The target was a DapH/DapD/GlmU-related protein from Anaerococcus.

Target sequence (residues written without a prefix): MEYAYPINVGDNVWIGAGVTINPGVSIGENSVIGSSSVVTKDIPANSLAFGNPCRVIRKITEDDKLTNYNR

Starting antibody Fv (heavy chain H: and light chain L:, each numbered sequentially): VH: EVQLVESGGGLVQPGGSLRLSCAASGFTLSDFMIHWVRQAPGKGLEWVASIFTDVNFTSYADSVKGRFTISADTSKNTAYLQMNSLRAEDTAVYYCARTNLYYDPYSPRIDGMDYWGQGTLVTVSS VL: DIQMTQSPSSLSASVGDRVTITCRASQSLYSVLAWYQQKPGKAPKLLIYSAKNLYSGVPSRFSGSRSGTDFTLTISSLQPEDFATYYCQQLDLVSMLNTFGQGTKVEIK

Predicted structure:
């Protein structure tokens, strides 16, 4: 019998296709997880992360965002 | 001196296979995302595949998925593109290039493709 | 599906003209964007990275800017050596896919 540990995802997190998130992992707000990643450890807020195992590459900045707000 | 040198291009029949090499020097290949970008005669640039060995990452354009495999041998500081089931539309000059997505507070990291090889021509023709 | 729509496909201009090339990204929320120059028979050269940063050794007449998903390369005063084809490129940070624009051929009149 295996325990189910919760996965916690903060606000405004973007997750690519084919991402696997291990039980018990938390992903901080405003983070971007690249496609095909395997998330085995907590991801801090405002992070760009990807890979297998998923690693934080750098912080997400305003220059990375392409949100199309009404101008 | 940072350098990328492609090799392995040539003439091949439809349905055939080729393996391209991208030999890197002046930097550690595993610290960078390495790309294959192709350009058909008279056409624009088309991204083909990427590898980032430091995080065990690969990605492919839809047009080549299932037929091409990108890989690297870090001991030889070399990336490869195995091309199977080649088609006439795969005819192109194939470039390799690098990007750095990491941040280094002592110098800005360049997250565009800052170094390219000279290209190697692949011709798929019956 | 991520697309880069680059315009115009070609233009002719005189030395000294201000030239503007535009790319529009579709269906992307986070990306890194670059501009490249390519002359016939040569590999592309990086001009602008992260949408607005001038790459080392590139003349200051080149600049990049962004407004939402619209990206602009500007040549403030076109020189004879600027005859080339220009490409935008993005890496979408969610999908991890790269996309090039179709290219803009700049001809010196």
């Amino acid at each position: 019998m295996e325990y189910a540990y919760p996965i916690n995802v903060g606000d405004n997190v973007w997750i690519g296709a084919g991402v696997t998130i291990n039980p018990g992992v938390s992903i901080g707000e405003n983070s971007v997880i690249g496609s095909s990643s395997v998330v085995t450890k907590d991801i801090p807020a405002n992070s760009l992360a990807f890979g297998n195992p998923c690693r934080v590459i750098r912080k997400i900045t305003e220059d990375d965002k392409l949100t199309n707000y009404n101008r | 001196e940072v350098q990328l040198v492609e090799s392995g291009g040539g003439l091949v029949q439809p349905g055939g296979s080729l393996r391209l090499s991208c030999a890197a020097s002046g930097f550690t290949l595993s610290d960078f995302m390495i790309h294959w970008v192709r350009q058909a005669p008279g056409k624009g640039l088309e991204w083909v595949a990427s590898i980032f060995t430091d995080v065990n990452f690969t990605s492919y354009a839809d047009s080549v998925k299932g037929r091409f495999t990108i890989s690297a041998d870090t001991s030889k500081n070399t990336a490869y593109l195995q091309m199977n089931s080649l088609r006439a539309e795969d005819t192109a000059v194939y470039y390799c290039a690098r990007t750095n997505l990491y941040y280094d507070p002592y110098s800005p990291r360049i997250d565009g493709m800052d170094y390219w090889g000279q290209g190697t021509l692949v011709t798929v023709s019956s | 599906d991520i697309q880069m729509t680059q315009s115009p496909s070609s233009l002719s201009a005189s030395v000294g003209d201000r030239v503007t090339i535009t790319c529009r990204a579709s269906q992307s929320l986070y990306s890194v964007l670059a501009w490249y120059q390519q002359k016939p028979g040569k590999a592309p050269k990086l001009l602008i990275y992260s949408a607005k940063n001038l790459y080392s050794g590139v003349p200051s007449r080149f600049s990049g800017s962004r407004s939402g998903t619209d990206f602009t390369l500007t040549i403030s005063s076109l020189q004879p050596e600027d005859f080339a084809t220009y490409y935008c490129q993005q890496l979408d940070l969610v999908s991890m896919l790269n996309t090039f624009g179709q290219g803009t051929k700049v001809e010196i009149k």

All structures and binding effects here were computed rather than measured, and they may be mistaken.

L:L93P on the target: probable impairment, and a large one. In the starting design, which served as the first template, this CDR-L3 leucine lay against target L48 and D64. Proline kept only L48, and the pose shifted, taking H:F52 and H:L101 off target F50 while CDR-H3 found new contacts. Its constrained backbone may have reshaped the loop. The edit was dropped.

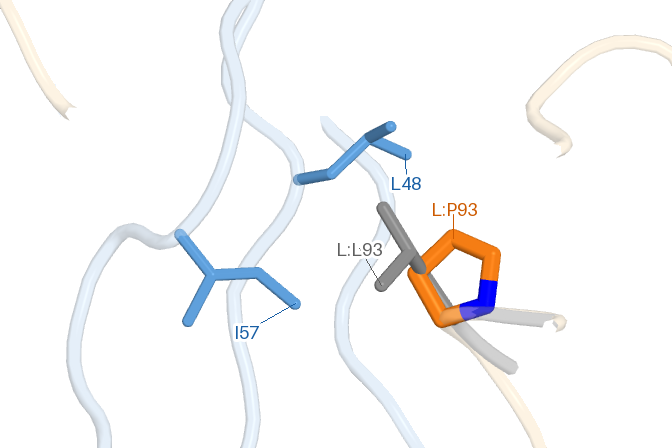
L:L93P near target L48 and I57, with the old binder laid onto the new pose, the old side chain in gray, the new one in orange and target residues in blue. The close-ups each come from a single predicted structure, whose polar contacts are dashed; the text counts only contacts that most of the models share.

The L:L93S variant, built from the same template, was predicted to be the weaker binder by far. Serine also held L48 and lost D64, and the backbone hydrogen bond between L:S31 and D64 disappeared. A small polar residue probably could not fill the space that leucine had occupied, with consequences reaching into CDR-L1. The leucine stayed.

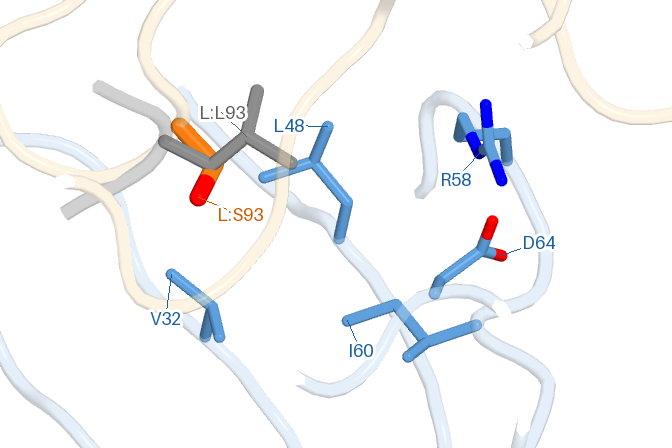
L:L93S with target V32, L48, R58, I60 and D64.

The H:F52M/L:L29V/L:Y30W variant showed poorer predicted binding. The methionine in CDR-H2 still met target F50, and both CDR-L1 residues kept their predecessors' partners, with the valine adding K65. The losses lay elsewhere: H:M33 and H:L101 left F50, and H:D54 lost its backbone hydrogen bond to R55. Looser packing around F50 may have been the cost, though no single edit could be blamed. None was kept.

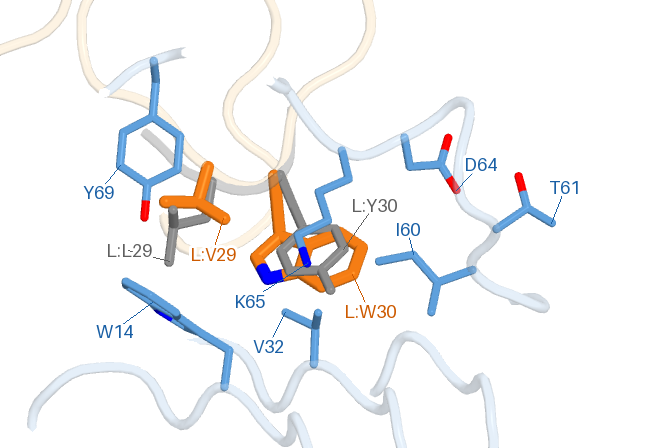
L:Y30W and L:L29V among target residues including W14, V32, I60, D64 and K65.

H:M33L/H:L101I/L:Y30I was expected to weaken binding. In CDR-H1, leucine lost the methionine's contact with target F50. In CDR-H3, isoleucine touched L48 as well as F50 but gave up a backbone hydrogen bond to R58. L:I30 reached W14, V32 and K65 but fell short of I60 and D64, which the tyrosine ring had also covered. Any of these losses could have mattered, and the template was unchanged.

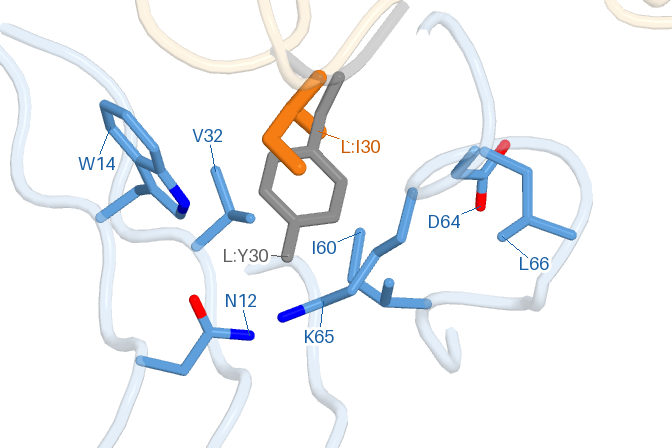
L:Y30I with target W14, V32, I60, D64 and K65 among its surroundings.

With H:D54F/H:V55D/H:Y102N, predicted binding suffered badly. In CDR-H2, phenylalanine replaced the salt bridge and backbone hydrogen bond to target R55 with simple packing, while the neighbouring aspartate lost the valine's contacts with F50 and R55. In CDR-H3, asparagine exchanged packing against I57 for a hydrogen bond to R55. H:M33 also left F50, and H:N56 lost its bond to N52. Removing a paired charge and placing another beside a hydrophobic patch was plausibly a poor trade, and all three edits were discarded.

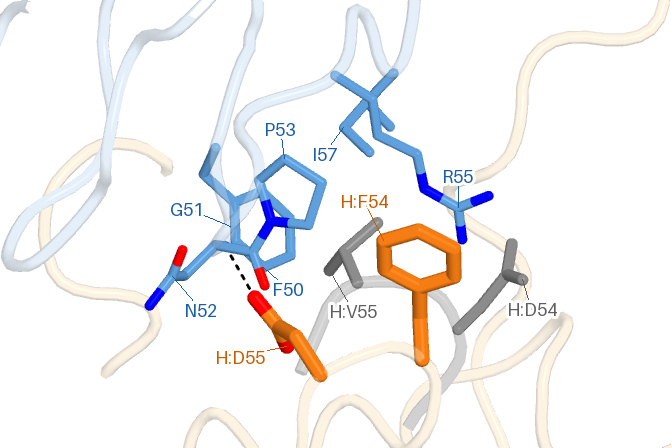
H:V55D and H:D54F beside target F50, G51, N52, P53, R55 and I57.

H:N56Q on the target: probable impairment. The CDR-H2 asparagine had formed a hydrogen bond to the backbone of target N52, whereas glutamine only grazed that residue. Both carry an amide, so the extra methylene likely moved it out of bonding position. The template kept asparagine.

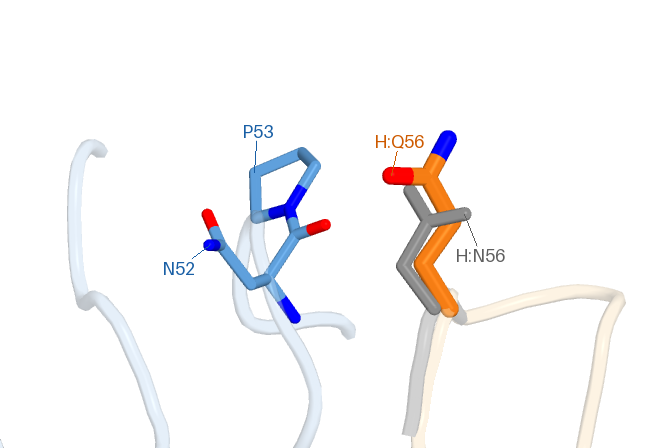
H:N56Q next to target N52 and P53.

The H:F52N/H:Y102N/L:Y30N variant was modelled as a weaker binder than the template. Three aromatic rings became small amides, and the antibody adopted a different pose. H:N52 and H:N102 made no lasting contact where the rings had rested on target F50 and I57, and L:N30 retained only target V32. The lost hydrophobic surface had probably helped to hold the original orientation. The edits were not carried forward.

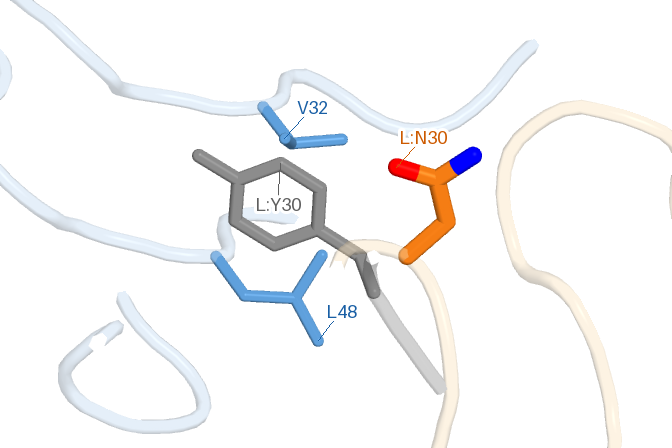
L:Y30N with target V32 and L48, the old binder superimposed on the new pose.

The L:S31T variant showed essentially unchanged binding in the prediction. This CDR-L1 position bonded to target D64 backbone to backbone, which threonine did just as serine had. Its additional contact with L66 brought no evident benefit, so serine remained in the template.

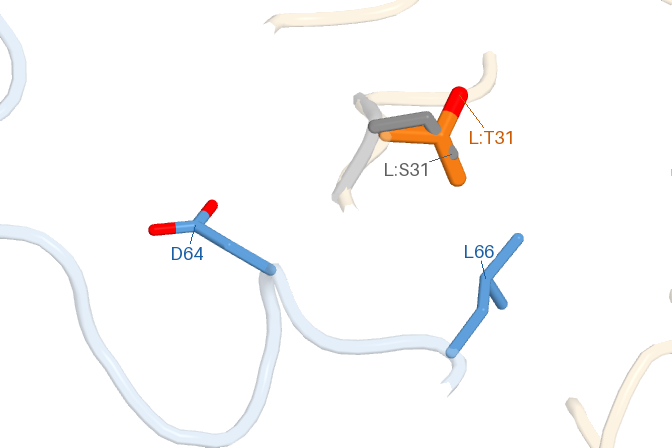
L:S31T beside target D64 and L66.

L:V94D was expected to weaken binding greatly. The CDR-L3 valine had held target S35 through backbone hydrogen bonds. Aspartate kept the bond between the two backbones, formed hydrogen bonds to W14 and S35, and leaned on W14, so the contacts alone did not explain the result. One possibility is that stripping water from a carboxylate, with no positive partner to receive it, cost more than the new bonds returned. Valine was retained.

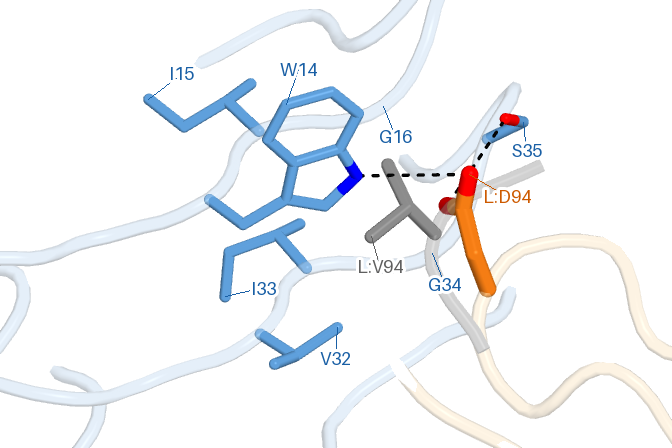
L:V94D with target W14, I15, G16 and the stretch from V32 to S35.

With H:Y102E, predicted binding improved. The CDR-H3 tyrosine had rested against target I57; glutamate preserved that contact and added a salt bridge to R55. H:D54 lost its backbone hydrogen bond to R55 but kept its own salt bridge, leaving the arginine paired with two acids. Glutamate seemed to suit the site because its methylenes could lie on I57 while its charge reached a complementary one. This variant became the template.

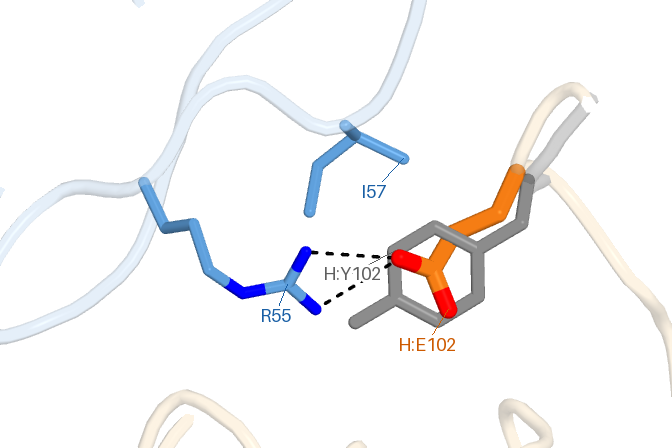
H:Y102E alongside target R55 and I57.

H:V55T on the target: probable impairment relative to the new template. Threonine kept this CDR-H2 position's backbone bond with target N52 and its contact with R55, but no longer lay against F50 and G51. The two side chains are nearly the same shape, which suggested that the patch preferred a methyl group to a hydroxyl. The edit was dropped.

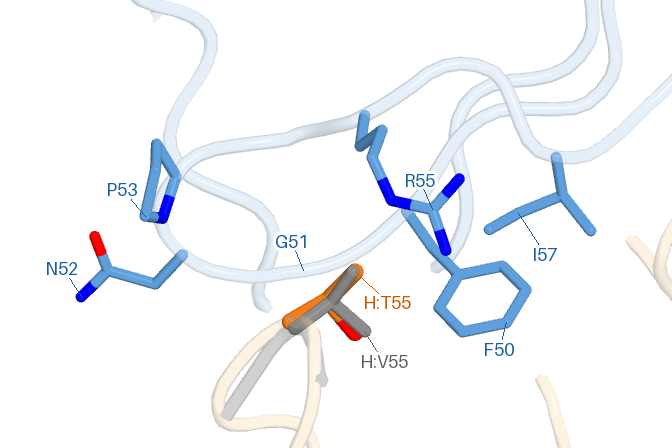
H:V55T facing target F50, G51, N52, P53, R55 and I57.

The H:D54E/L:V94M/L:M96I variant was built from the template and computed to be the weaker binder. The longer acid in CDR-H2 still paired with target R55. In CDR-L3, L:M94 kept the bonds to S35 and gained W14, while L:I96 held F50 but lost G34. H:E102 also came off I57. The lost packing may have outweighed the gain, but the edits' effects could not be separated, and none was adopted.

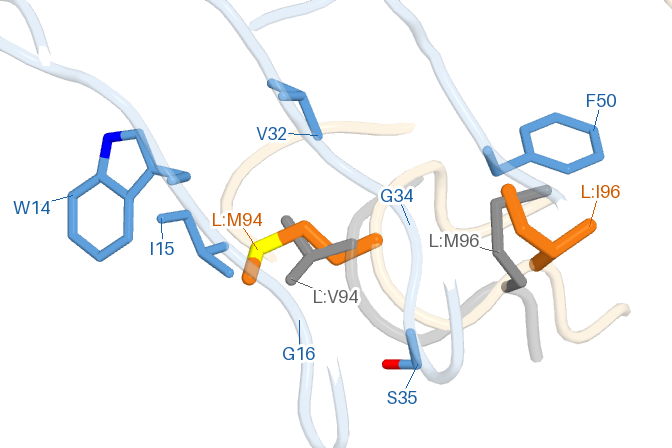
L:V94M and L:M96I near target residues including W14, G34, S35 and F50.

The H:F52Q variant showed poorer computed binding. Glutamine touched target F50 as the CDR-H2 phenylalanine had, so no lost partner accounted for the decline. A flexible polar amide was presumably a worse match for F50 than a second aromatic ring. Phenylalanine stayed.

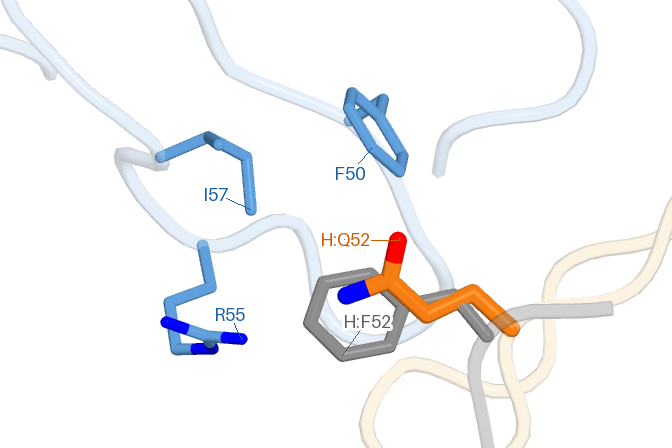
H:F52Q with target F50, R55 and I57.

L:L29I was expected to improve binding. Both isomers at this CDR-L1 position sat against target W14 and made a backbone hydrogen bond with L66, so the contacts left the gain unexplained. Branching closer to the backbone may have steadied the loop or fitted the tryptophan more closely. The edit joined H:Y102E in the template.

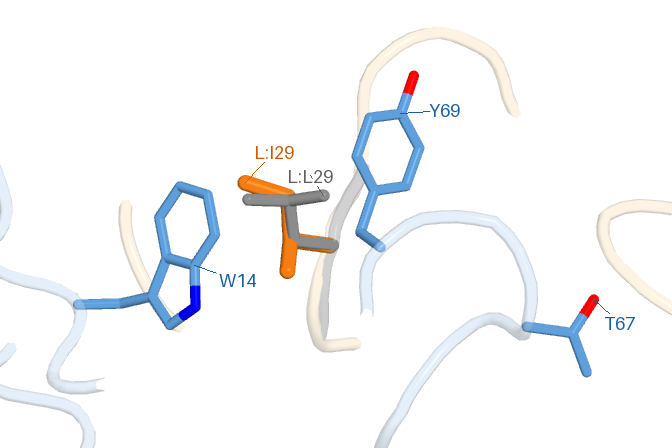
L:L29I beside target W14, T67 and Y69.

With L:Y30F/L:S31A/L:V32I, modelled binding improved. All three edits lay in CDR-L1. Phenylalanine covered the same target residues as tyrosine (W14, V32, I60, D64 and K65), so those contacts did not need the hydroxyl. Alanine kept the backbone bond to D64 and added packing against L66, while L:I32 only brushed R58 and D64, as valine had. A more hydrophobic loop may have suited this surface, but no edit could be credited alone, and L:S31T had reached L66 without benefit. All three entered the template.

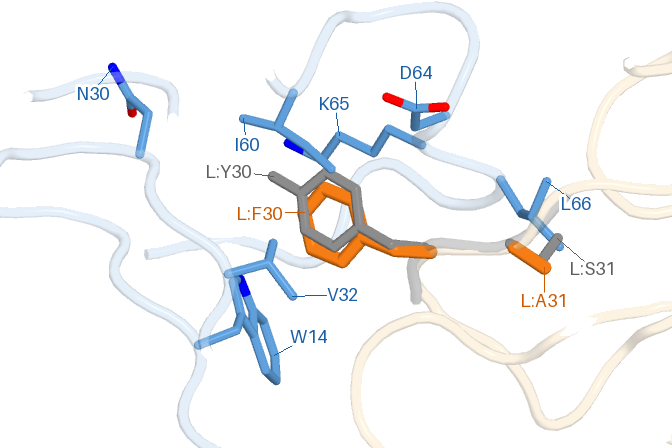
L:Y30F and L:S31A among target residues including W14, V32, I60, D64, K65 and L66.

L:I32M on the target: probable impairment. Methionine, like isoleucine, made only glancing contact with target R58 and D64, and the interface offered no clear explanation. A compact branched residue may have supported CDR-L1 better than a long flexible one. The template kept isoleucine.

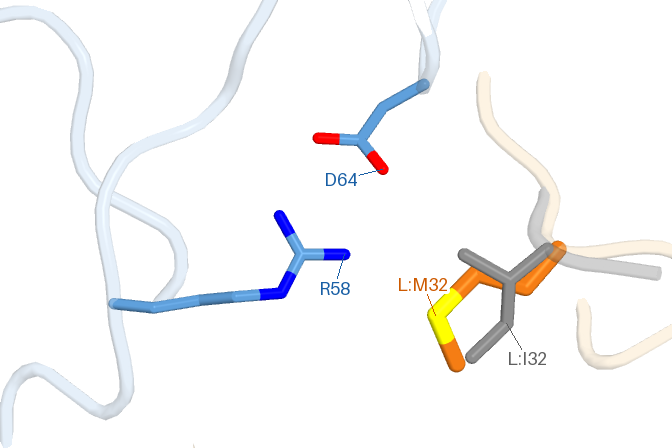
L:I32M near target R58 and D64.

The H:D54E/L:F30L/L:L93I variant was predicted to bind far more weakly than the template. H:E54 maintained the salt bridge to target R55. L:L30 lost I60 and D64, just as isoleucine had at that position, and L:I93 kept L48 but exchanged D64 for target V32. Two light-chain loops thus drew back from D64 together, a plausible cause, although the heavy-chain edit could not be cleared. The variant was set aside.

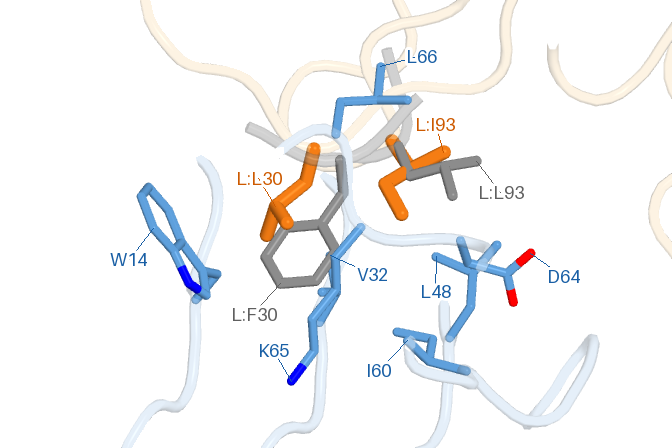
L:F30L and L:L93I with target W14, V32, L48, I60, D64, K65 and L66.

The L:L93F variant showed much poorer predicted binding. The ring kept target L48 and D64 and added R58, which also formed a salt bridge with H:D111, while L:V94 reached target V32. However, L:F30 lost D64 and H:E102 lost I57. The bulkier residue probably made room for itself by disturbing well-placed neighbours, and leucine was retained.

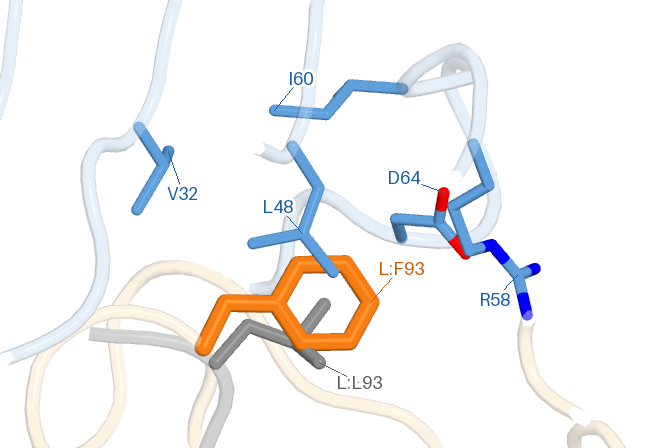
L:L93F amid target V32, L48, R58, I60 and D64.

The best design was the last template, carrying H:Y102E/L:L29I/L:Y30F/L:S31A/L:V32I. It was predicted to bind far better than the starting design, and its interface was modelled with confidence.

Final sequence: VH: EVQLVESGGGLVQPGGSLRLSCAASGFTLSDFMIHWVRQAPGKGLEWVASIFTDVNFTSYADSVKGRFTISADTSKNTAYLQMNSLRAEDTAVYYCARTNLEYDPYSPRIDGMDYWGQGTLVTVSS VL: DIQMTQSPSSLSASVGDRVTITCRASQSIFAILAWYQQKPGKAPKLLIYSAKNLYSGVPSRFSGSRSGTDFTLTISSLQPEDFATYYCQQLDLVSMLNTFGQGTKVEIK

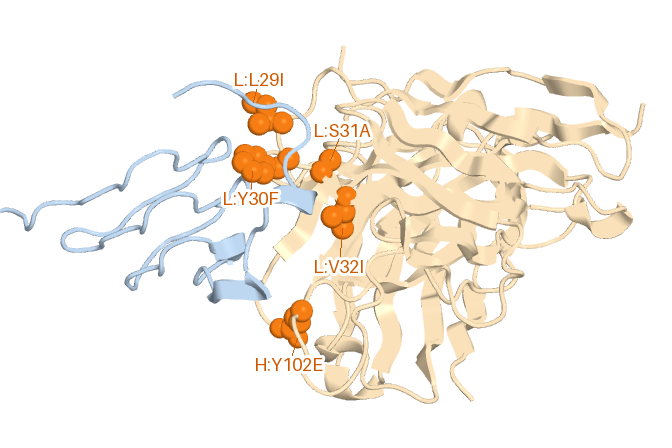
The whole final complex, with the target in pale blue, the binder in pale orange and the side chains that differ from the start as orange spheres.

Around target F50, the predictions favored a hydrophobic enclosure made of H:M33, H:F52, H:V55, H:F57, H:L101 and L:M96. Polar replacements at H:52 or H:55 were enough to lower predicted binding. Nearby, target R55 was best served by acids at both H:54 and H:102, with H:E102 also covering I57, and the backbone of N52 by the short amide of H:N56.

On the surface running from target W14 to L66, the predictions favored isoleucine at L:29, a phenyl ring at L:30 that reached I60 and D64, a small residue at L:31 and isoleucine over methionine at L:32. Backbone hydrogen bonds from L:I29, L:A31 and L:V94 held target L66, D64 and S35 respectively. L:K52 paired with D63, and framework residues L:R66, L:T69 and L:F71 surrounded L66, though none of these four was varied. L:93 called for leucine, since proline, serine and phenylalanine each brought a large predicted loss. The other changes to avoid were an unpaired charge at L:94, a longer amide at H:56, and edits that gained local contacts while loosening the packing on F50, I57 or D64.